# Editing a minibinder against a surface-adhesin E family protein

The target is a surface-adhesin E family protein from Crenobacter sp. SG2303.

Target sequence: MKTWYLIALATVAAPALASPSHWQTAGKTNNGNIVQVDSANMSSDGDVIHARLRVEYKPPVTVGKIGLVSSMHIDAAFRCRTMETSARQLVMYHDERKNDVALREDLPPDGFGQEPDGSIGDIALHYLCRGYATP

Starting binder: MTIEEAYKKAEEIAKKRDPDYEFEFAMPDKDGKLAFKFYNPSLSKPIYIDVDGNVQKNASPMADPLSLEQAIEKYG

All structures and binding effects here are computed predictions, and none has been tested by experiment.

## Step 1

Binder K30 touches target P116, S44 grazes D106, P46 meets L107, and M62 nestles among I74, F78 and I120. What does K30F/S44K/P46E/M62L do?

The modelled interface deteriorates, and the starting design remains the incumbent. K44 gains a salt bridge to target D106, but E46 sits near target E105, where repulsion may contribute to the loss.

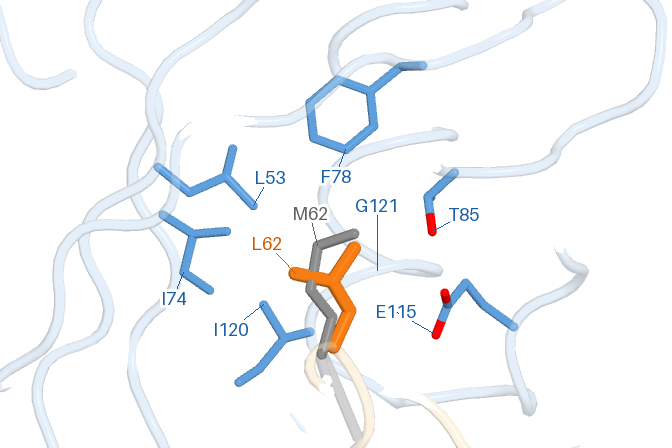
M62L, with the old side chain gray, the new one orange, and target residues including I74, F78 and I120 blue. In every panel, a dashed line is a polar contact in that particular model; the description keeps to bonds found in a majority of the models.

## Step 2

Binder P65 rests against target Y57 and L66 skims N31, with K30 and M62 as before. How does K30R/M62L/P65I/L66M fare?

It is predicted to bind more tightly and becomes the incumbent. R30 forms a salt bridge with target E115 and hydrogen-bonds to the G113 and Q114 backbone, while I65 reaches target V61. Both plausibly help, though neither is isolated.

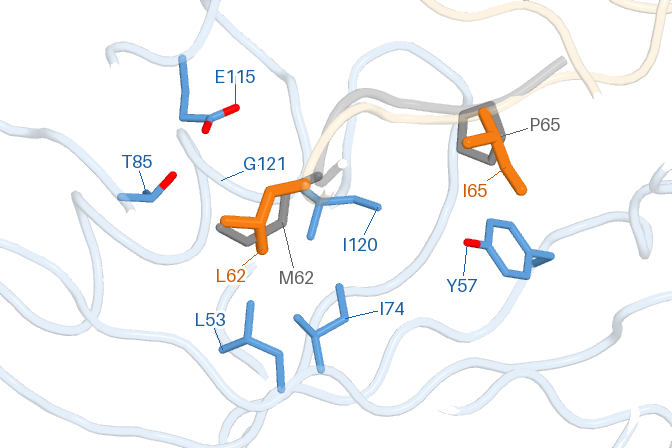
M62L and P65I near target Y57, I74 and I120.

## Step 3

Binder D64 hydrogen-bonds to target T29, N31 and N33, R30 and S60 engage target E115, and M66 touches target N31. What follows from R30T/S60N/D64Y/M66V?

Predicted binding weakens sharply. Y64 still lies against the target, but the hydrogen bonds from positions 30, 60 and 64 disappear, probably a cost that packing cannot repay.

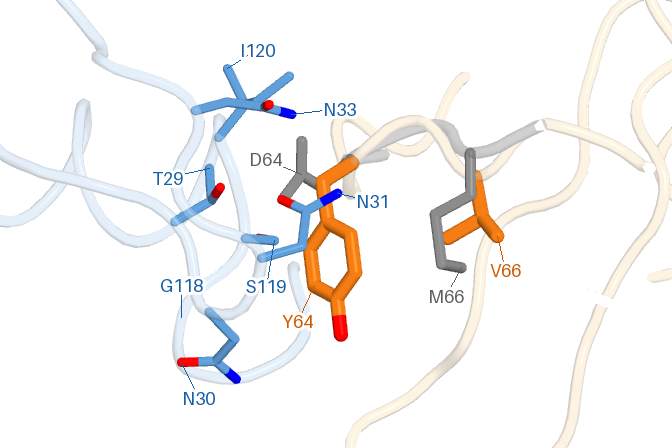
D64Y and M66V near target T29, N31 and N33.

## Step 4

Binder F25 leans on target V63, while P28 and K37 have no lasting contacts. Does F25Y/P28Q/K37R make a difference?

The modelled interface improves, and these edits carry forward. Y25 keeps the V63 contact, while Q28 and R37 only brush target P116 and E105. Such small changes leave the gain unexplained.

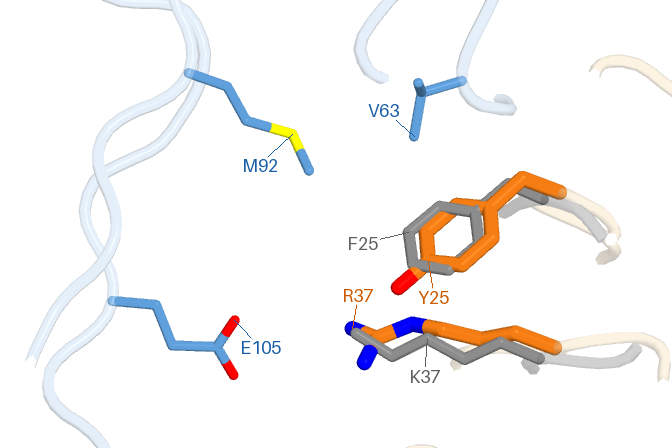
F25Y and K37R beside target V63, M92 and E105.

## Step 5

Binder R30 now bonds with target T85 and G113–E115, K74 hydrogen-bonds to target N30 and N31, and Q70 grazes target V61. What happens with R30Y/Q70I/K74Q?

The set is predicted to be severely damaging. The new residues make only glancing contacts, so the lost polar bonds are the likely cause.

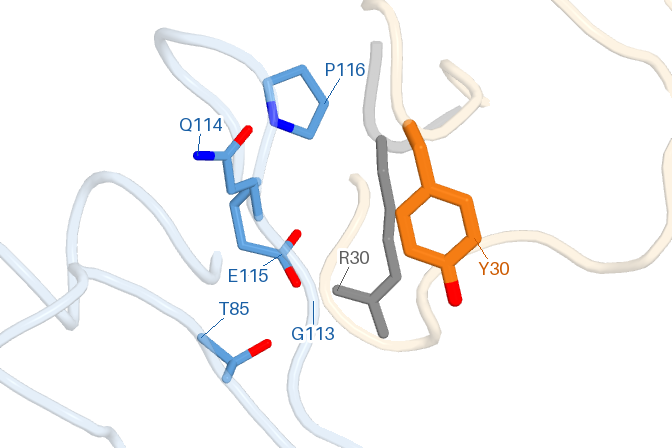
R30Y beside target T85, Q114 and E115.

## Step 6

Binder E22 forms a salt bridge with target K65, A63 skims E115 and I120, and K74 bonds to N30 and N31. How does E22K/A63L/K74Q compare with the incumbent?

It is predicted to bind far more weakly. L63 reaches target P116 and Q74 still bonds to N31, but the K65 salt bridge and binder S60's bond to target E115 vanish, perhaps explaining the drop.

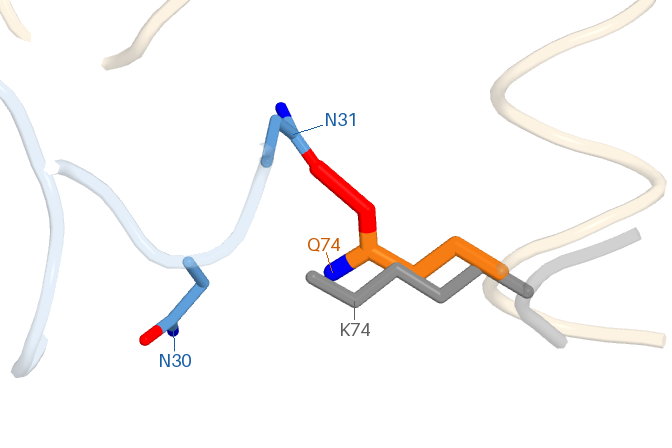
K74Q beside target N30 and N31.

## Step 7

Binder P61 contacts target A87 and L107, and L62 sits against target I74 and F78. F23 grazes target G64, and M66 meets N31. What does F23N/P61I/L62I/M66I bring?

The modelled interface deteriorates greatly. I61 adds target L90, but binder E24 loses its packing against target V63. Removing proline may loosen the binder loop, and isoleucine's branching may fit position 62 poorly.

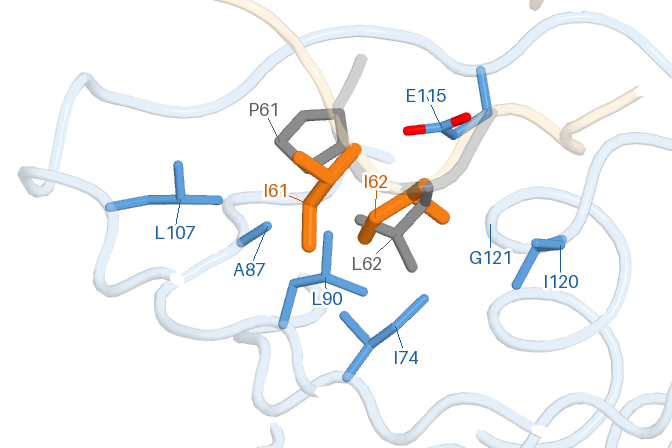
L62I and P61I among target I74, A87, L90 and L107.

## Step 8

Binder I65 lies against target Y57 and V61, F23 and D29 make faint contacts, and F38 makes no steady ones. What is the effect of F23L/D29E/F38M/I65P?

It is predicted to weaken binding substantially. P65 keeps Y57 but loses V61, and binder E24 loses its backbone bond to target G64. Proline's shorter reach may matter, as might changes within the binder's fold.

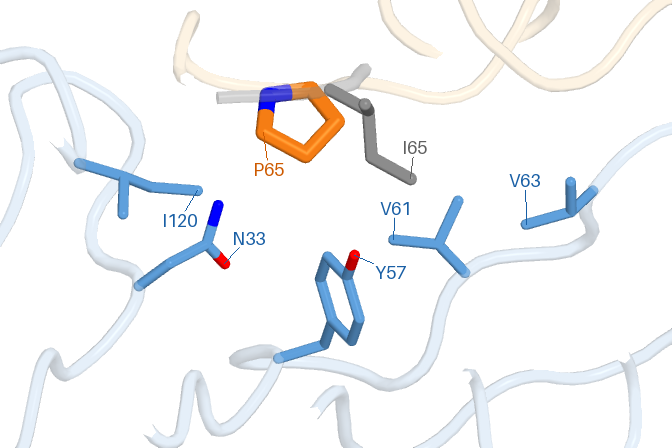
I65P near target Y57, V61 and V63.

## Step 9

Binder L62 occupies the pocket by target I74 and F78, and D31 hydrogen-bonds to target Q114. E24 contacts target V63 and G64, with F23 alongside. How does F23E/E24D/D31S/L62Q turn out?

Much weaker binding is predicted. D24 retains its contacts and Q62 hydrogen-bonds to target T85, but S31 loses Q114. Burying a polar amide in a largely hydrophobic pocket is probably costly.

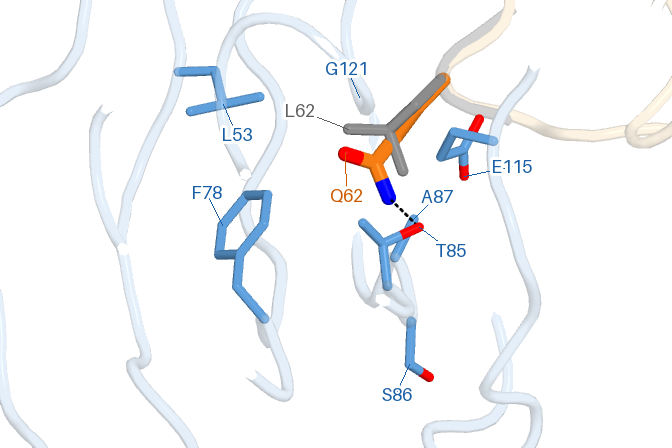
L62Q among target F78, T85 and A87.

## Step 10

Binder E24 pairs with target G64, R30 grips the target's G113–E115 loop, and A63 lightly touches E115. Where does E24D/R30A/A63L lead?

The modelled interface deteriorates markedly. D24 preserves the backbone pairing and L63 meets target P116, but A30 cannot supply arginine's polar bonds, a likely source of the loss.

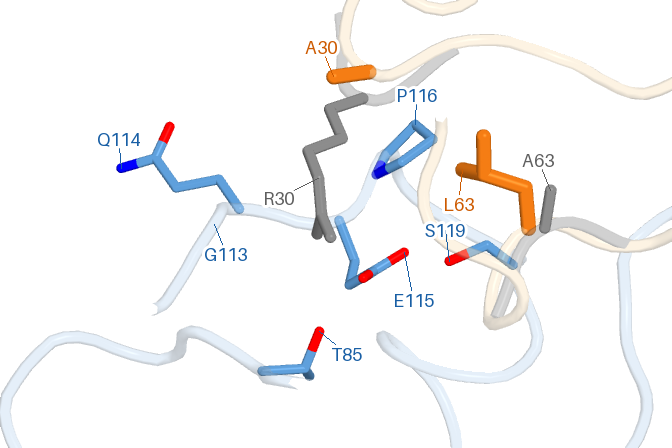
R30A and A63L near target Q114, E115 and P116.

## Step 11

Binder E24 also rests on target V63, while F23 grazes target G64 and A63 skims I120. What comes of F23Y/E24G/A63V?

The edits are predicted to be highly damaging. V63 of the binder reaches target P116, and G24 keeps its backbone bond but loses target V63. Glycine may also destabilize the binder strand.

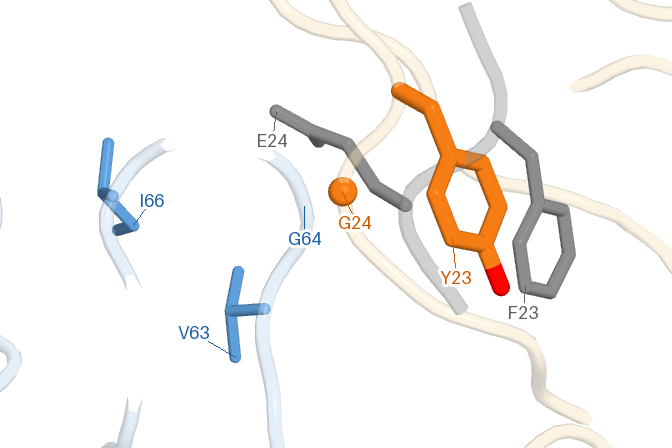
E24G and F23Y beside target V63, G64 and I66.

## Step 12

Binder L62 makes backbone hydrogen bonds with target I120 and G121, R30 pairs with E115, and M66 touches N31. How does R30H/L62W/M66H perform?

Predicted binding weakens greatly. H66 bonds to N31 and W62 touches more of the pocket, yet its backbone bonds are gone, as is position 30's salt bridge. The bulky ring may push the loop out of register.

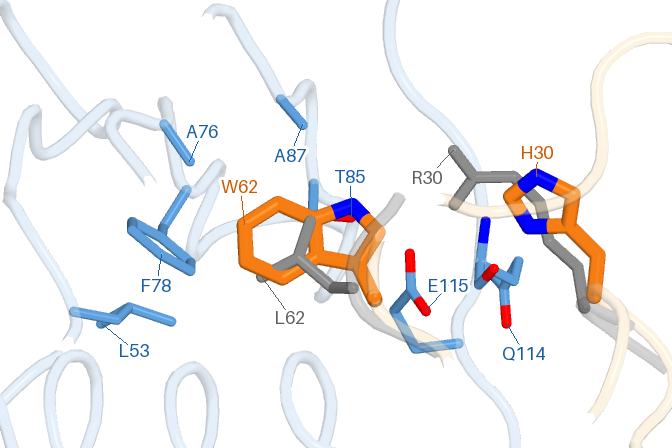
L62W and R30H among target F78, T85, Q114 and E115.

## Step 13

Binder K8, S44, Q56 and K57 have no persistent target contacts. What does K8E/S44N/Q56V/K57S change?

It is predicted to be tolerated, with essentially unchanged binding, and the incumbent stays. The replacements also make no lasting contacts, which probably explains the result.

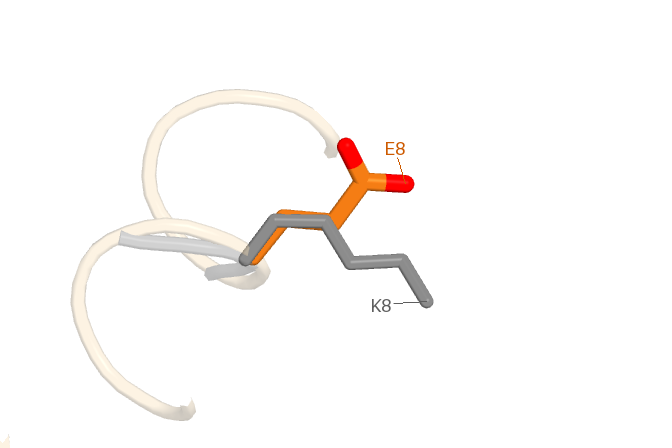
K8E, with no target residue close enough to draw.

## Step 14

Binder E22 and R30 form salt bridges with target K65 and E115, while E24 and K74 hydrogen-bond to target G64 and N31. What results from E22L/E24Q/R30Y/K74R?

The design is predicted to bind much more weakly. Q24 and R74 still bond to those partners, but L22 and Y30 offer only packing, which points to the missing charge pairs.

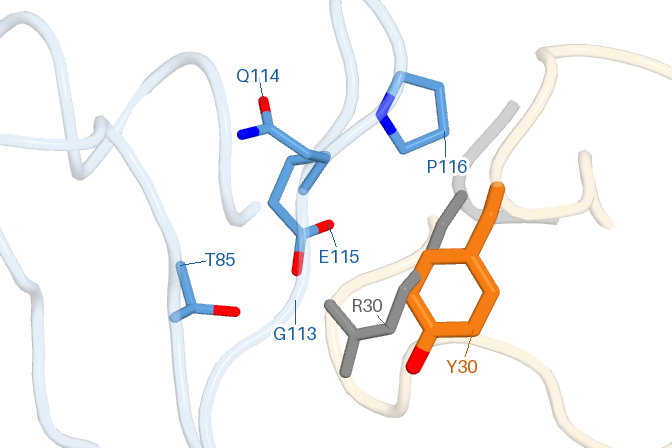
R30Y near target G113, Q114 and E115.

## Step 15

Binder E22 both lies against and charge-pairs with target K65, Q28 brushes target P116, and M27 lacks a steady partner. How does E22D/M27Q/Q28T fare?

It is predicted to weaken binding. D22 keeps the salt bridge but loses the packing, so its shorter side chain may be responsible, though the other edits cannot be excluded.

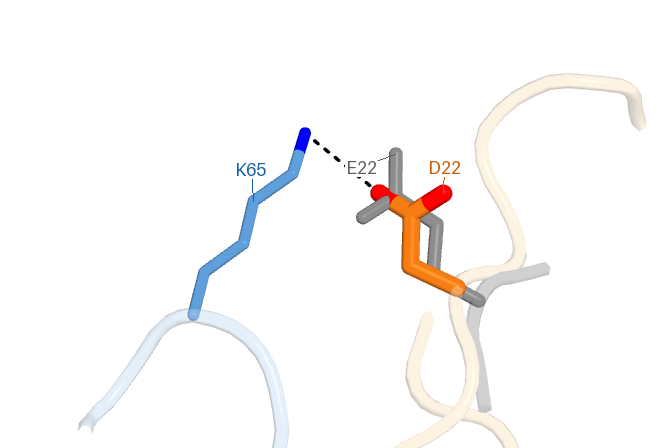
E22D beside target K65.

## Step 16

Binder E24 meets target V63 and G64, D31 bonds to Q114, and I65 touches Y57 and V61. What does E24K/D31E/I65V do?

The modelled interface deteriorates steeply. K24 and V65 keep their partners, but E31 loses Q114, and binder E22 and Y25 lose packing against target K65 and V63. A positive charge near K65 may disturb this strand.

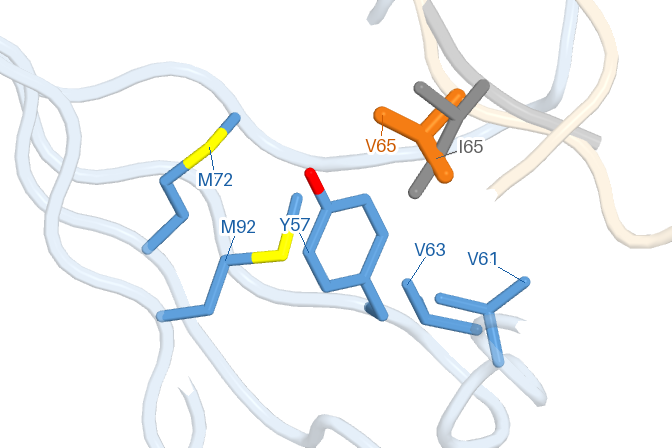
I65V among target Y57, V61 and M92.

## Step 17

Binder E24 lies along target V63 and G64, A63 skims E115 and I120, and M27 has no stable contact. What follows from E24Q/M27Q/A63T?

The set is predicted to strengthen binding and carries forward. Q24 keeps its contacts, T63 reaches target P116, binder Y25 and I65 meet target M92, and I65's backbone bonds to target Y57. The loop may seat better, but P116 contact alone cannot explain the gain, since leucine and valine made it in losing designs.

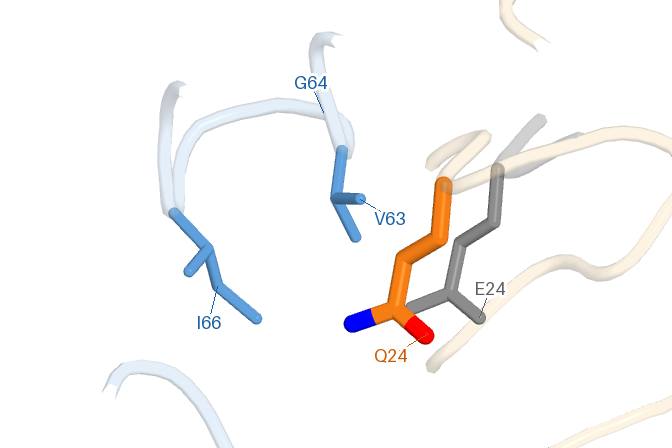
E24Q beside target V63, G64 and I66.

## What this target wants

The best design comes from step 17 and is predicted to bind far more tightly than the start.

Final binder: MTIEEAYKKAEEIAKKRDPDYEFQYAQQDRDGKLAFRFYNPSLSKPIYIDVDGNVQKNASPLTDIMSLEQAIEKYG

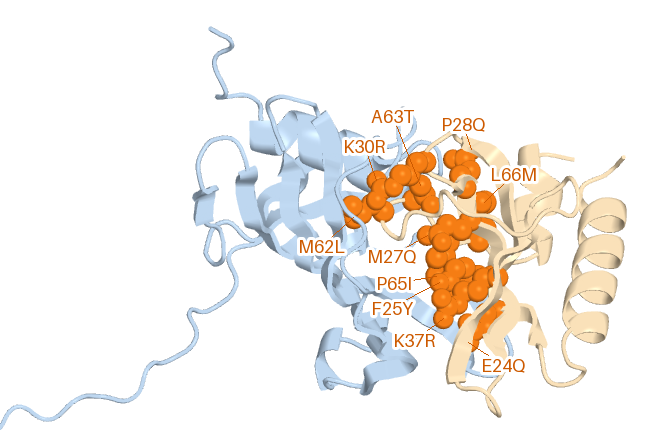
The final complex, with the target pale blue, the binder pale orange and side chains that differ from the start as orange spheres.

The predictions favor a binder loop that combines moderate hydrophobic bulk with hydrogen bonds. P61 rests on target A87 and L107, L62 sits by target I74 with backbone bonds to I120 and G121, and I65 covers target Y57, V61 and M92. Small polar residues complete it: S60 bonds to target E115, T63 meets P116, and D64 bonds to T29, N31 and N33.

Elsewhere they favor complementary charges: binder R30 for target E115, E22 for K65, and R37 for E105. Binder Q24 and Y25 lie along target V63, with Q24's backbone paired to G64, while K74 hydrogen-bonds to target N31.

Because edits always come in groups, individual preferences remain inferences. The predictions argue against replacing binder R30, D31 or D64, removing the negative charge at 22, putting glycine or lysine at 24, shortening I65, or placing a polar, β-branched or very large side chain at 62.